# Mutations in a nanobody designed against a Burkholderiaceae DUF3717 protein

## The starting design

The starting design is a 114-residue nanobody (VHH) modelled against a DUF3717 domain-containing protein from Burkholderiaceae. All structures and binding changes described here come from computation, not measurement. Numbering is sequential along each chain and follows no antibody scheme.

Target sequence: MPSDTYSISELEIAINYWRERFPSRGDELALCPEASALATLYASMIVHAQQTFSFQEQNGRVRAALDAAYEVLQR

Starting nanobody: QVQLVETGGGLVQPGGSLRLSCTASGFTISGNFMTWYRQAPGKQRELVAVINPDGSSANYTDSVRGRFTISRDNTKNMVYLQMNSLKPEDTAVYYCNVLFYDSWGQGTQVTVSS

Folding the sequences together gives this model.
Amino acid sequence: MPSDTYSISELEIAINYWRERFPSRGDELALCPEASALATLYASMIVHAQQTFSFQEQNGRVRAALDAAYEVLQR
Amino acid sequence: QVQLVETGGGLVQPGGSLRLSCTASGFTISGNFMTWYRQAPGKQRELVAVINPDGSSANYTDSVRGRFTISRDNTKNMVYLQMNSLKPEDTAVYYCNVLFYDSWGQGTQVTVSS
Repeated sequence: MPSDTYSISELEIAINYWRERFPSRGDELALCPEASALATLYASMIVHAQQTFSFQEQNGRVRAALDAAYEVLQR
Repeated sequence: QVQLVETGGGLVQPGGSLRLSCTASGFTISGNFMTWYRQAPGKQRELVAVINPDGSSANYTDSVRGRFTISRDNTKNMVYLQMNSLKPEDTAVYYCNVLFYDSWGQGTQVTVSS
């Protein structure tokens, strides 16, 4: 069973999965909802110098986005 | 062609204020997390502030929290950094960017010195 602890690197990989799956088109570079939820967590981690986070402590949007990405990527 | 142009830097005394501007062209900033980084001589570039796409949420490093405010105007395609209570440690070249992009403008020099 995968650890409850995710690294910031694993978060970056999940964000890039969603960015590639639902790329922006035209002159807007908008992130899809999944990528946006993960990017919010990522921004907080970077500014606070966090290297890891707990999956169970995250809201449902973040948890679902991680689960879906890693079901494909196989953590 | 994606371009980010930083302006508003200068020389200021400790305790002073500056407002940096970032003009984006070749893409619209709406829908993107926008950032400010800084790089002091001999140091790696570091993230200072980040703002979410609609401007409703911003995050800052501890060293600037309470003193700096990132903001955006999506209709003008611009990002700002209001810097108050400046310290000599804030001396650096400041860059704006899109989160997750490794493409940099020239930056704008901020020097805090008595």

The nanobody covers a helical surface and a neighbouring loop. In CDR1, F27 and N32 rest against target loop residue L29, T28 forms a backbone hydrogen bond with target D27, and F33 meets target L31, A39 and T40. In CDR3, L99 touches target Y42, F100 lies against target I15, A39 and Y42, and Y101 reaches target L29.

Further along the helix, CDR2 residues V50 and N59 meet target A43 and V47, respectively. From the framework, L47 covers target I46 and V47, T61 touches target V47, and R65 hydrogen-bonds to target H48.

Each design below adds one nanobody mutation to the best design so far and is compared with it.

## F33H

The F33H variant is predicted to bind better and is kept. In CDR1, phenylalanine lies against target L31, A39 and T40. Histidine gives up L31, reaches target S36 and hydrogen-bonds to both the side chain and backbone of T40. Nanobody N59 also gains contact with target S44. A polar ring probably suits this hydroxyl-bearing patch because it combines a flat surface with hydrogen bonding.

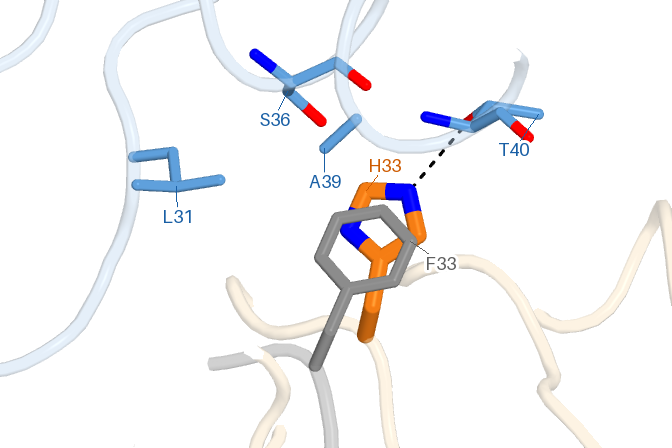
F33H beside target L31, S36, A39 and T40, with the old side chain in gray, the new one in orange and target residues in blue. Here and below, any dashes link polar atoms that lie close in one sampled model; the text counts only contacts that most of the models share.

## I29V

The I29V variant's affinity is estimated to be much higher than that of the F33H design, and both mutations are carried forward. Neither isoleucine nor valine at this CDR1 position makes lasting contact with the target, so contacts do not explain the gain. The smaller side chain may let CDR1 settle more favorably.

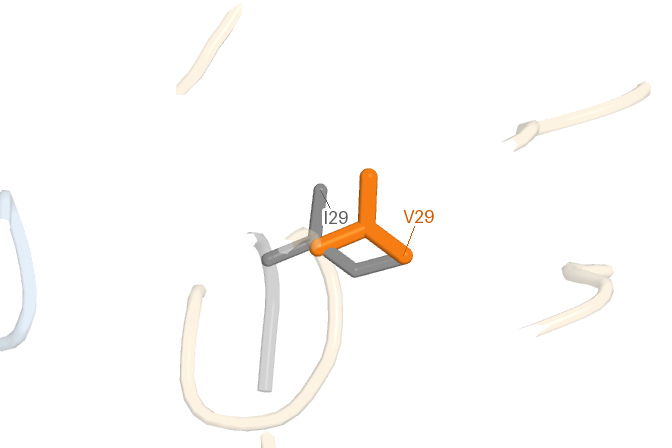
I29V, with no target residue close enough to be drawn.

## Y101N

The Y101N variant's predicted engagement with the target remains about steady, and Y101 is retained. The CDR3 tyrosine rests against target L29, whereas asparagine only grazes it. The aromatic ring therefore seems dispensable, at least with this replacement.

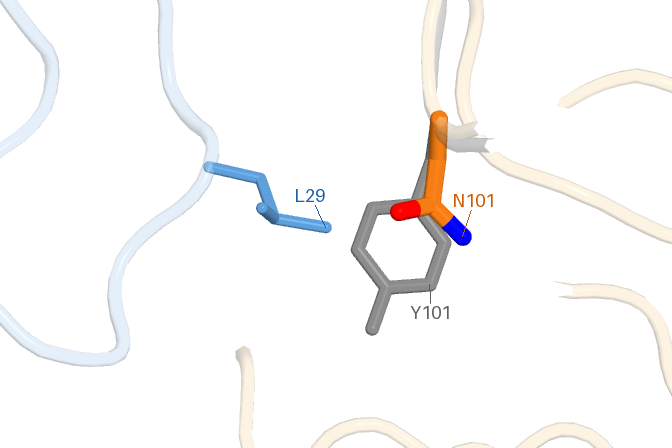
Y101N beside target L29.

## L99V

In our computational screen, L99V is predicted to weaken binding greatly and is set aside. In the best design so far, this CDR3 leucine contacts target A39, which the shorter valine hardly reaches. Nanobody F100 gains a hydrogen bond, involving backbone, with target R19, but this does not compensate. Leucine's nonpolar reach probably matters opposite so small a target residue.

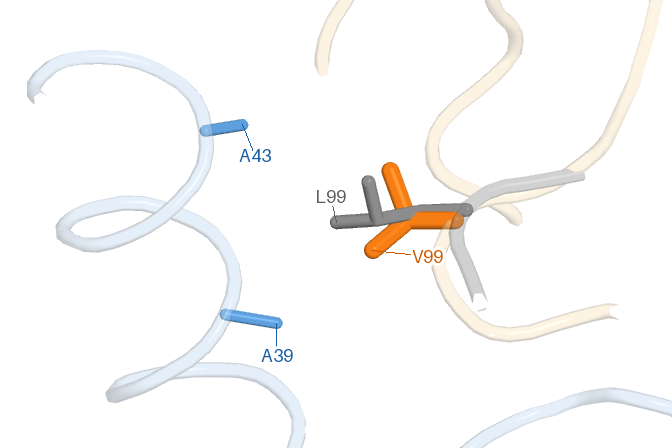
L99V beside target A39 and A43.

## P53S

The P53S variant is dropped, with much worse predicted binding. The CDR2 proline only brushes target S36 and T40. Serine adds a hydrogen bond to S36, while nanobody H33 loses its bond to the target T40 backbone. Proline restricts backbone motion, so its value may lie in holding the shape of CDR2.

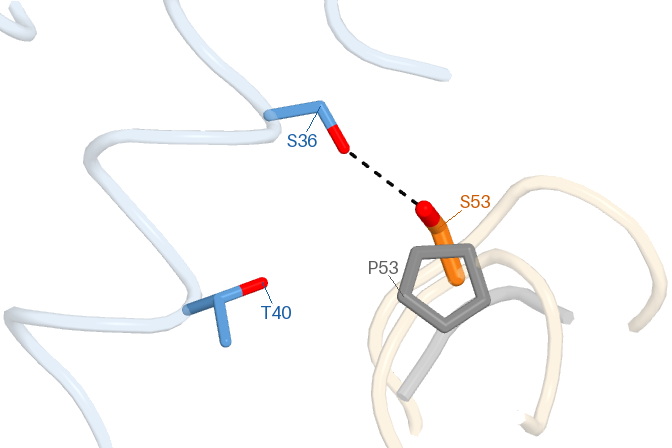
P53S beside target S36 and T40.

## G26F

The G26F variant's affinity is estimated to be far below that of the best design so far, so G26 stays. Both residues at this CDR1 position make only marginal contact with target D27, leaving the loss unexplained by contacts. Glycine may permit a backbone shape that phenylalanine disfavors.

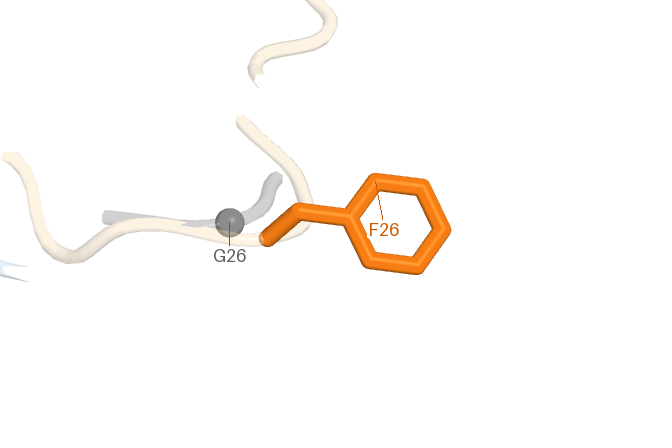
G26F, with no target residue close enough to be drawn.

## H33T

The H33T variant's modelled engagement fades sharply, and the mutation is discarded. Threonine keeps a hydrogen bond to target T40 but loses the bond to its backbone and the contacts with target S36 and A39. Nanobody F100 also loses target L31, although N32 gains target A30 and L99 gains target A43. Threonine is probably too small to fill the space that histidine occupies.

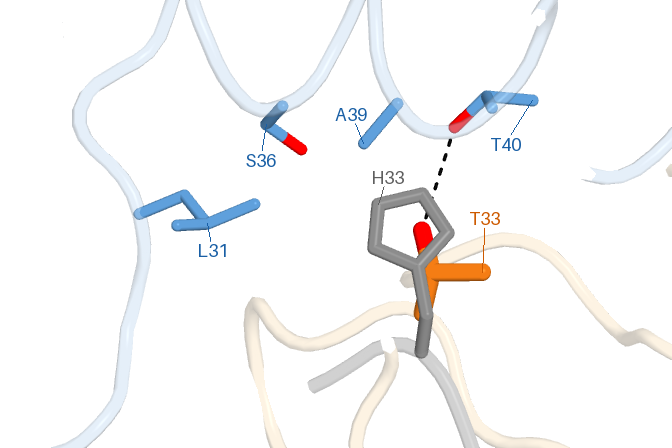
H33T beside target L31, S36, A39 and T40.

## H33N

The screen predicts that H33N greatly weakens binding, so H33 stays. Asparagine touches and hydrogen-bonds to target T40, but lacks histidine's contacts with target S36, A39 and the T40 backbone. Nanobody F100 again loses target L31. Together with threonine, this suggests that a hydrogen bond to T40 is insufficient without a ring's bulk.

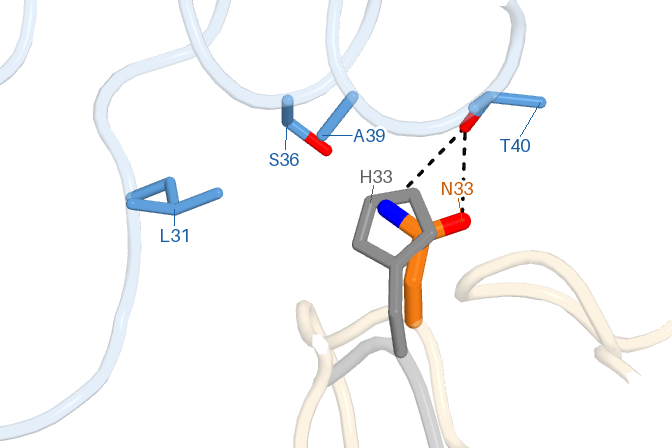
H33N beside target L31, S36, A39 and T40.

## Y101K

The Y101K variant is predicted to bind worse and is dropped. Tyrosine's contact with target L29 disappears, and lysine finds no stable partner. A flexible, charged side chain seems a poor match for this leucine.

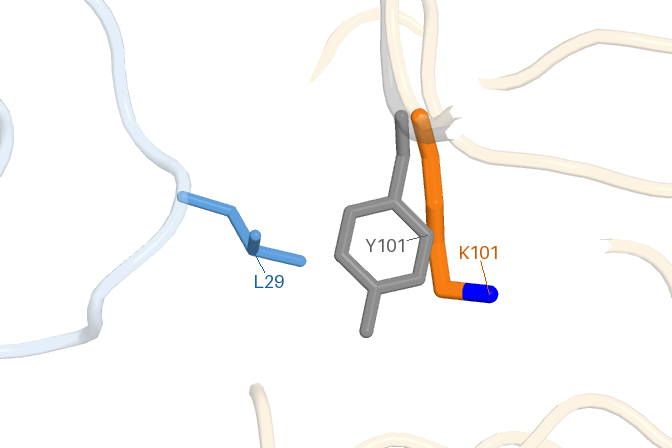
Y101K beside target L29.

## Y101A

The Y101A variant's estimated affinity is lower than that of the best design so far, and tyrosine is again retained. Alanine, like lysine, loses target L29. Since the tolerated asparagine still grazes that residue, even light contact may help, although so small a difference is a tentative explanation.

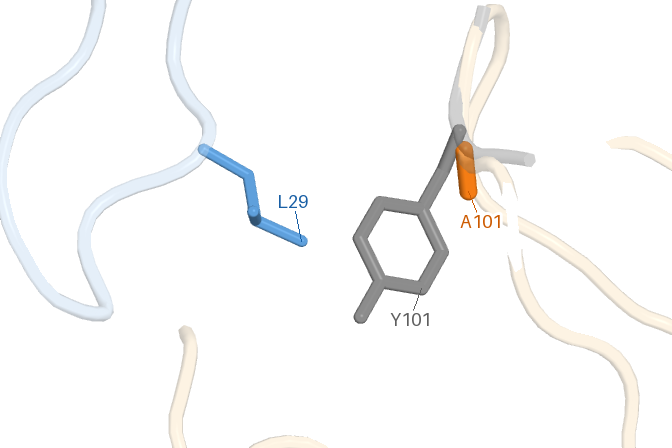
Y101A beside target L29.

## H33F

The H33F variant's predicted engagement declines, and this reversion is not kept. Phenylalanine, now in the presence of nanobody V29, contacts target L31, S36, A39 and T40 but cannot form histidine's hydrogen bonds. Nanobody L99 also loses target A39. The penalty is smaller than for threonine or asparagine, suggesting that the ring matters most and that its polarity adds a further benefit.

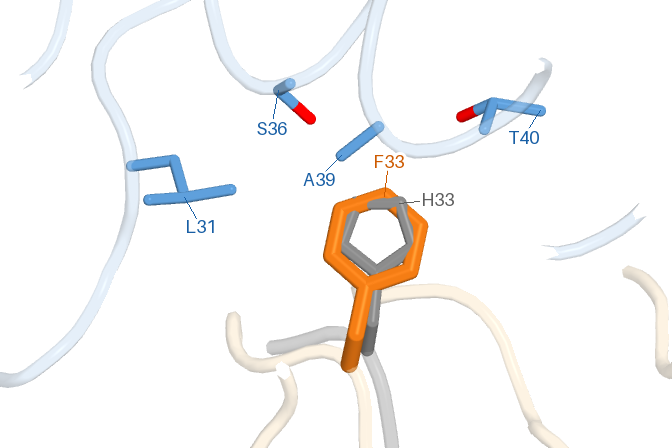
H33F beside target L31, S36, A39 and T40.

## V50P

In the screen, V50P is predicted to strengthen binding, and it joins F33H and I29V in the best design so far. The CDR2 valine contacts target A43, while proline contacts both A43 and V47. Its compact ring plausibly fits this nonpolar stretch of helix more fully. Nanobody H33 loses its hydrogen bond to the target T40 backbone, so that bond appears not to be essential, and its loss alone is unlikely to explain P53S.

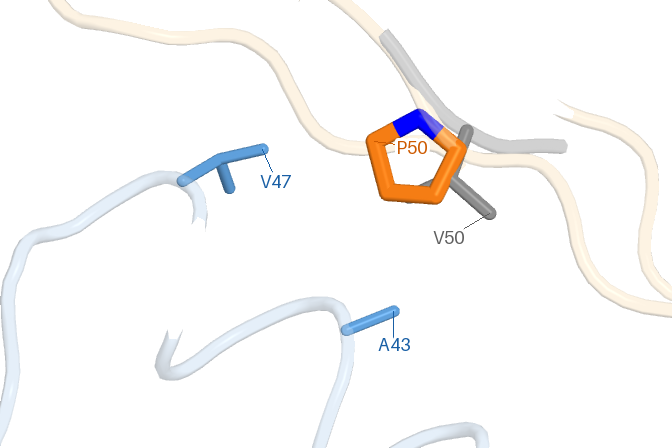
V50P beside target A43 and V47.

## L99N

The L99N variant is rejected, with far worse predicted binding. Asparagine leaves target A39 for the loop, touching target L31 and hydrogen-bonding to the target L29 backbone. Other nanobody residues shift: L47 loses target V47, N59 trades target S44 and H48 for V47, F100 gains target A43, and Y101 gains target R19. As with valine, new contacts fail to compensate, suggesting that leucine helps seat the nanobody on the helix.

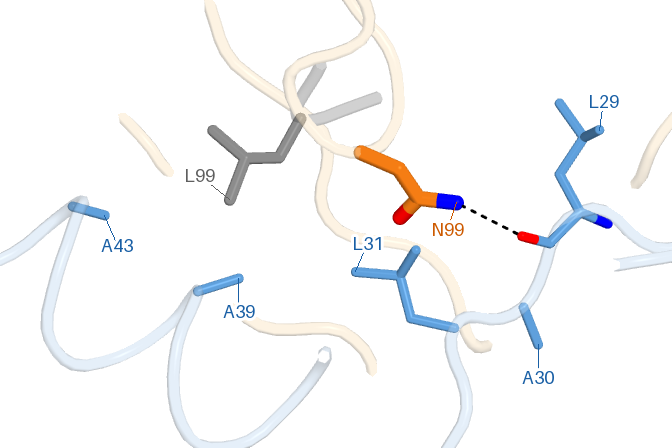
L99N beside target L29, A30, L31, A39 and A43.

## N32Q

The N32Q variant's affinity is estimated to be lower than that of the best design so far, so N32 stays. The CDR1 asparagine fits against target L29 and A30 and hydrogen-bonds to the A30 backbone. Glutamine preserves that bond and the L29 contact but no longer nestles against A30. The longer side chain probably fits the loop less closely.

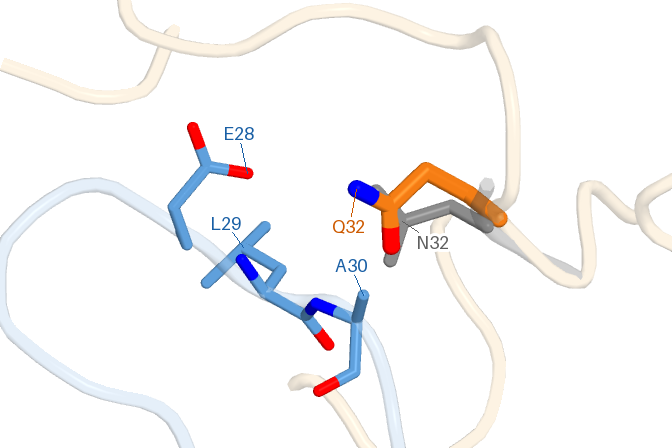
N32Q beside target E28, L29 and A30.

## F27G

The F27G variant's engagement is expected to weaken, and F27 is retained. Removing this CDR1 ring loses its contact with target L29, and glycine merely skims target D27. New backbone hydrogen bonds join nanobody T28 to target D27 and L29, and nanobody G31 to target L31. However, N32 loses target L29 and its bond to target A30, while N59 loses target H48. Backbone pairing apparently cannot replace the side-chain fit around the target leucine.

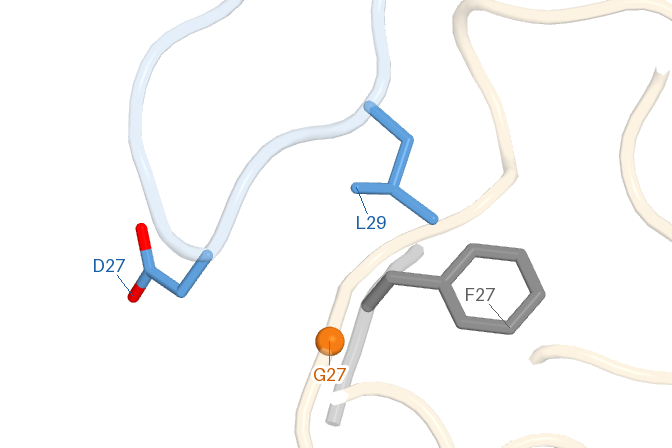
F27G beside target D27 and L29.

## N32E

The screen predicts that N32E weakens binding greatly, and it is not adopted. Glutamate keeps asparagine's contacts with target L29 and A30, including the hydrogen bond to the A30 backbone, while nanobody F100 loses target A39. The local contacts do not explain so large a loss. Because the similarly sized glutamine costs less, negative charge near target D27 and E28 may be an added burden.

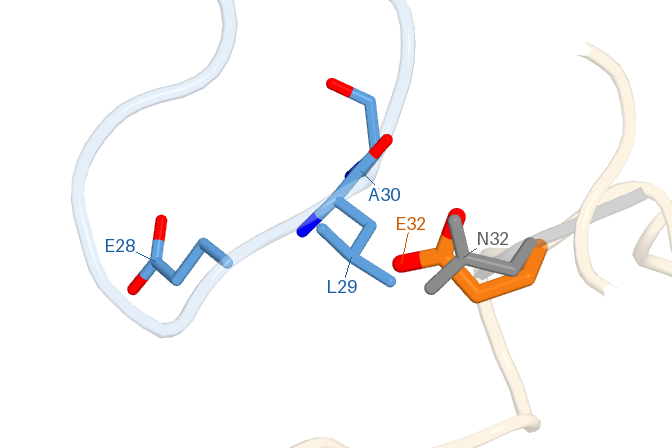
N32E beside target E28, L29 and A30.

## The final design

The best design overall carries I29V, F33H and V50P. It is predicted to bind far better than the starting design, and its interface is modelled with confidence.

Final nanobody: QVQLVETGGGLVQPGGSLRLSCTASGFTVSGNHMTWYRQAPGKQRELVAPINPDGSSANYTDSVRGRFTISRDNTKNMVYLQMNSLKPEDTAVYYCNVLFYDSWGQGTQVTVSS

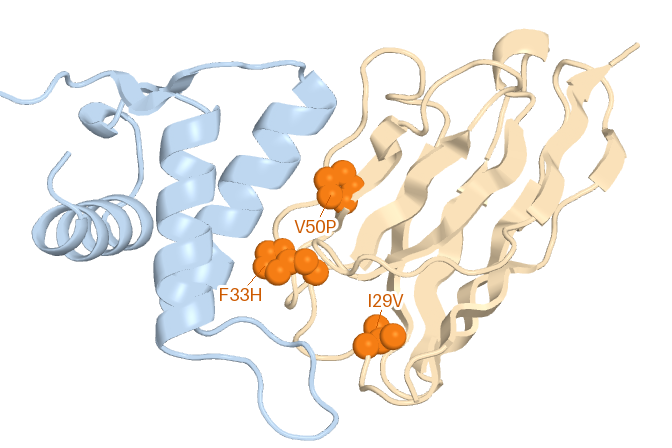
The final complex, with the target in pale blue, the nanobody in pale orange and side chains that differ from the start as orange spheres.

## What this target wants from a binder

On the helix, the predictions favor a polar ring at nanobody position 33. In the final model, histidine lies against target S36, A39 and T40 and hydrogen-bonds to the side chain and backbone of S36. The nonpolar surface nearby favors leucine at 99, against target A39, and proline at 50, against target A43 and V47.

At the target loop, L29 is surrounded by nanobody V2, F27, N32, V98 and Y101. The predictions favor keeping the ring at 27, a short neutral amide at 32, and tyrosine or asparagine at 101. Nanobody F100 bridges target I15, R19, L31, A39 and Y42, while L47 covers target I46 and V47, N59 meets target S44 and H48, and R65 bonds to H48. These last four nanobody positions are not varied here, so their preferences remain untested.

Residues with little or no target contact also matter, with G26, V29 and P53 favored in the nanobody, perhaps for loop shape. The predictions argue against small polar residues at 33, shorter or polar residues at 99, longer or acidic residues at 32, and lysine or alanine at 101. They also disfavor giving up a close side-chain fit for additional hydrogen bonds.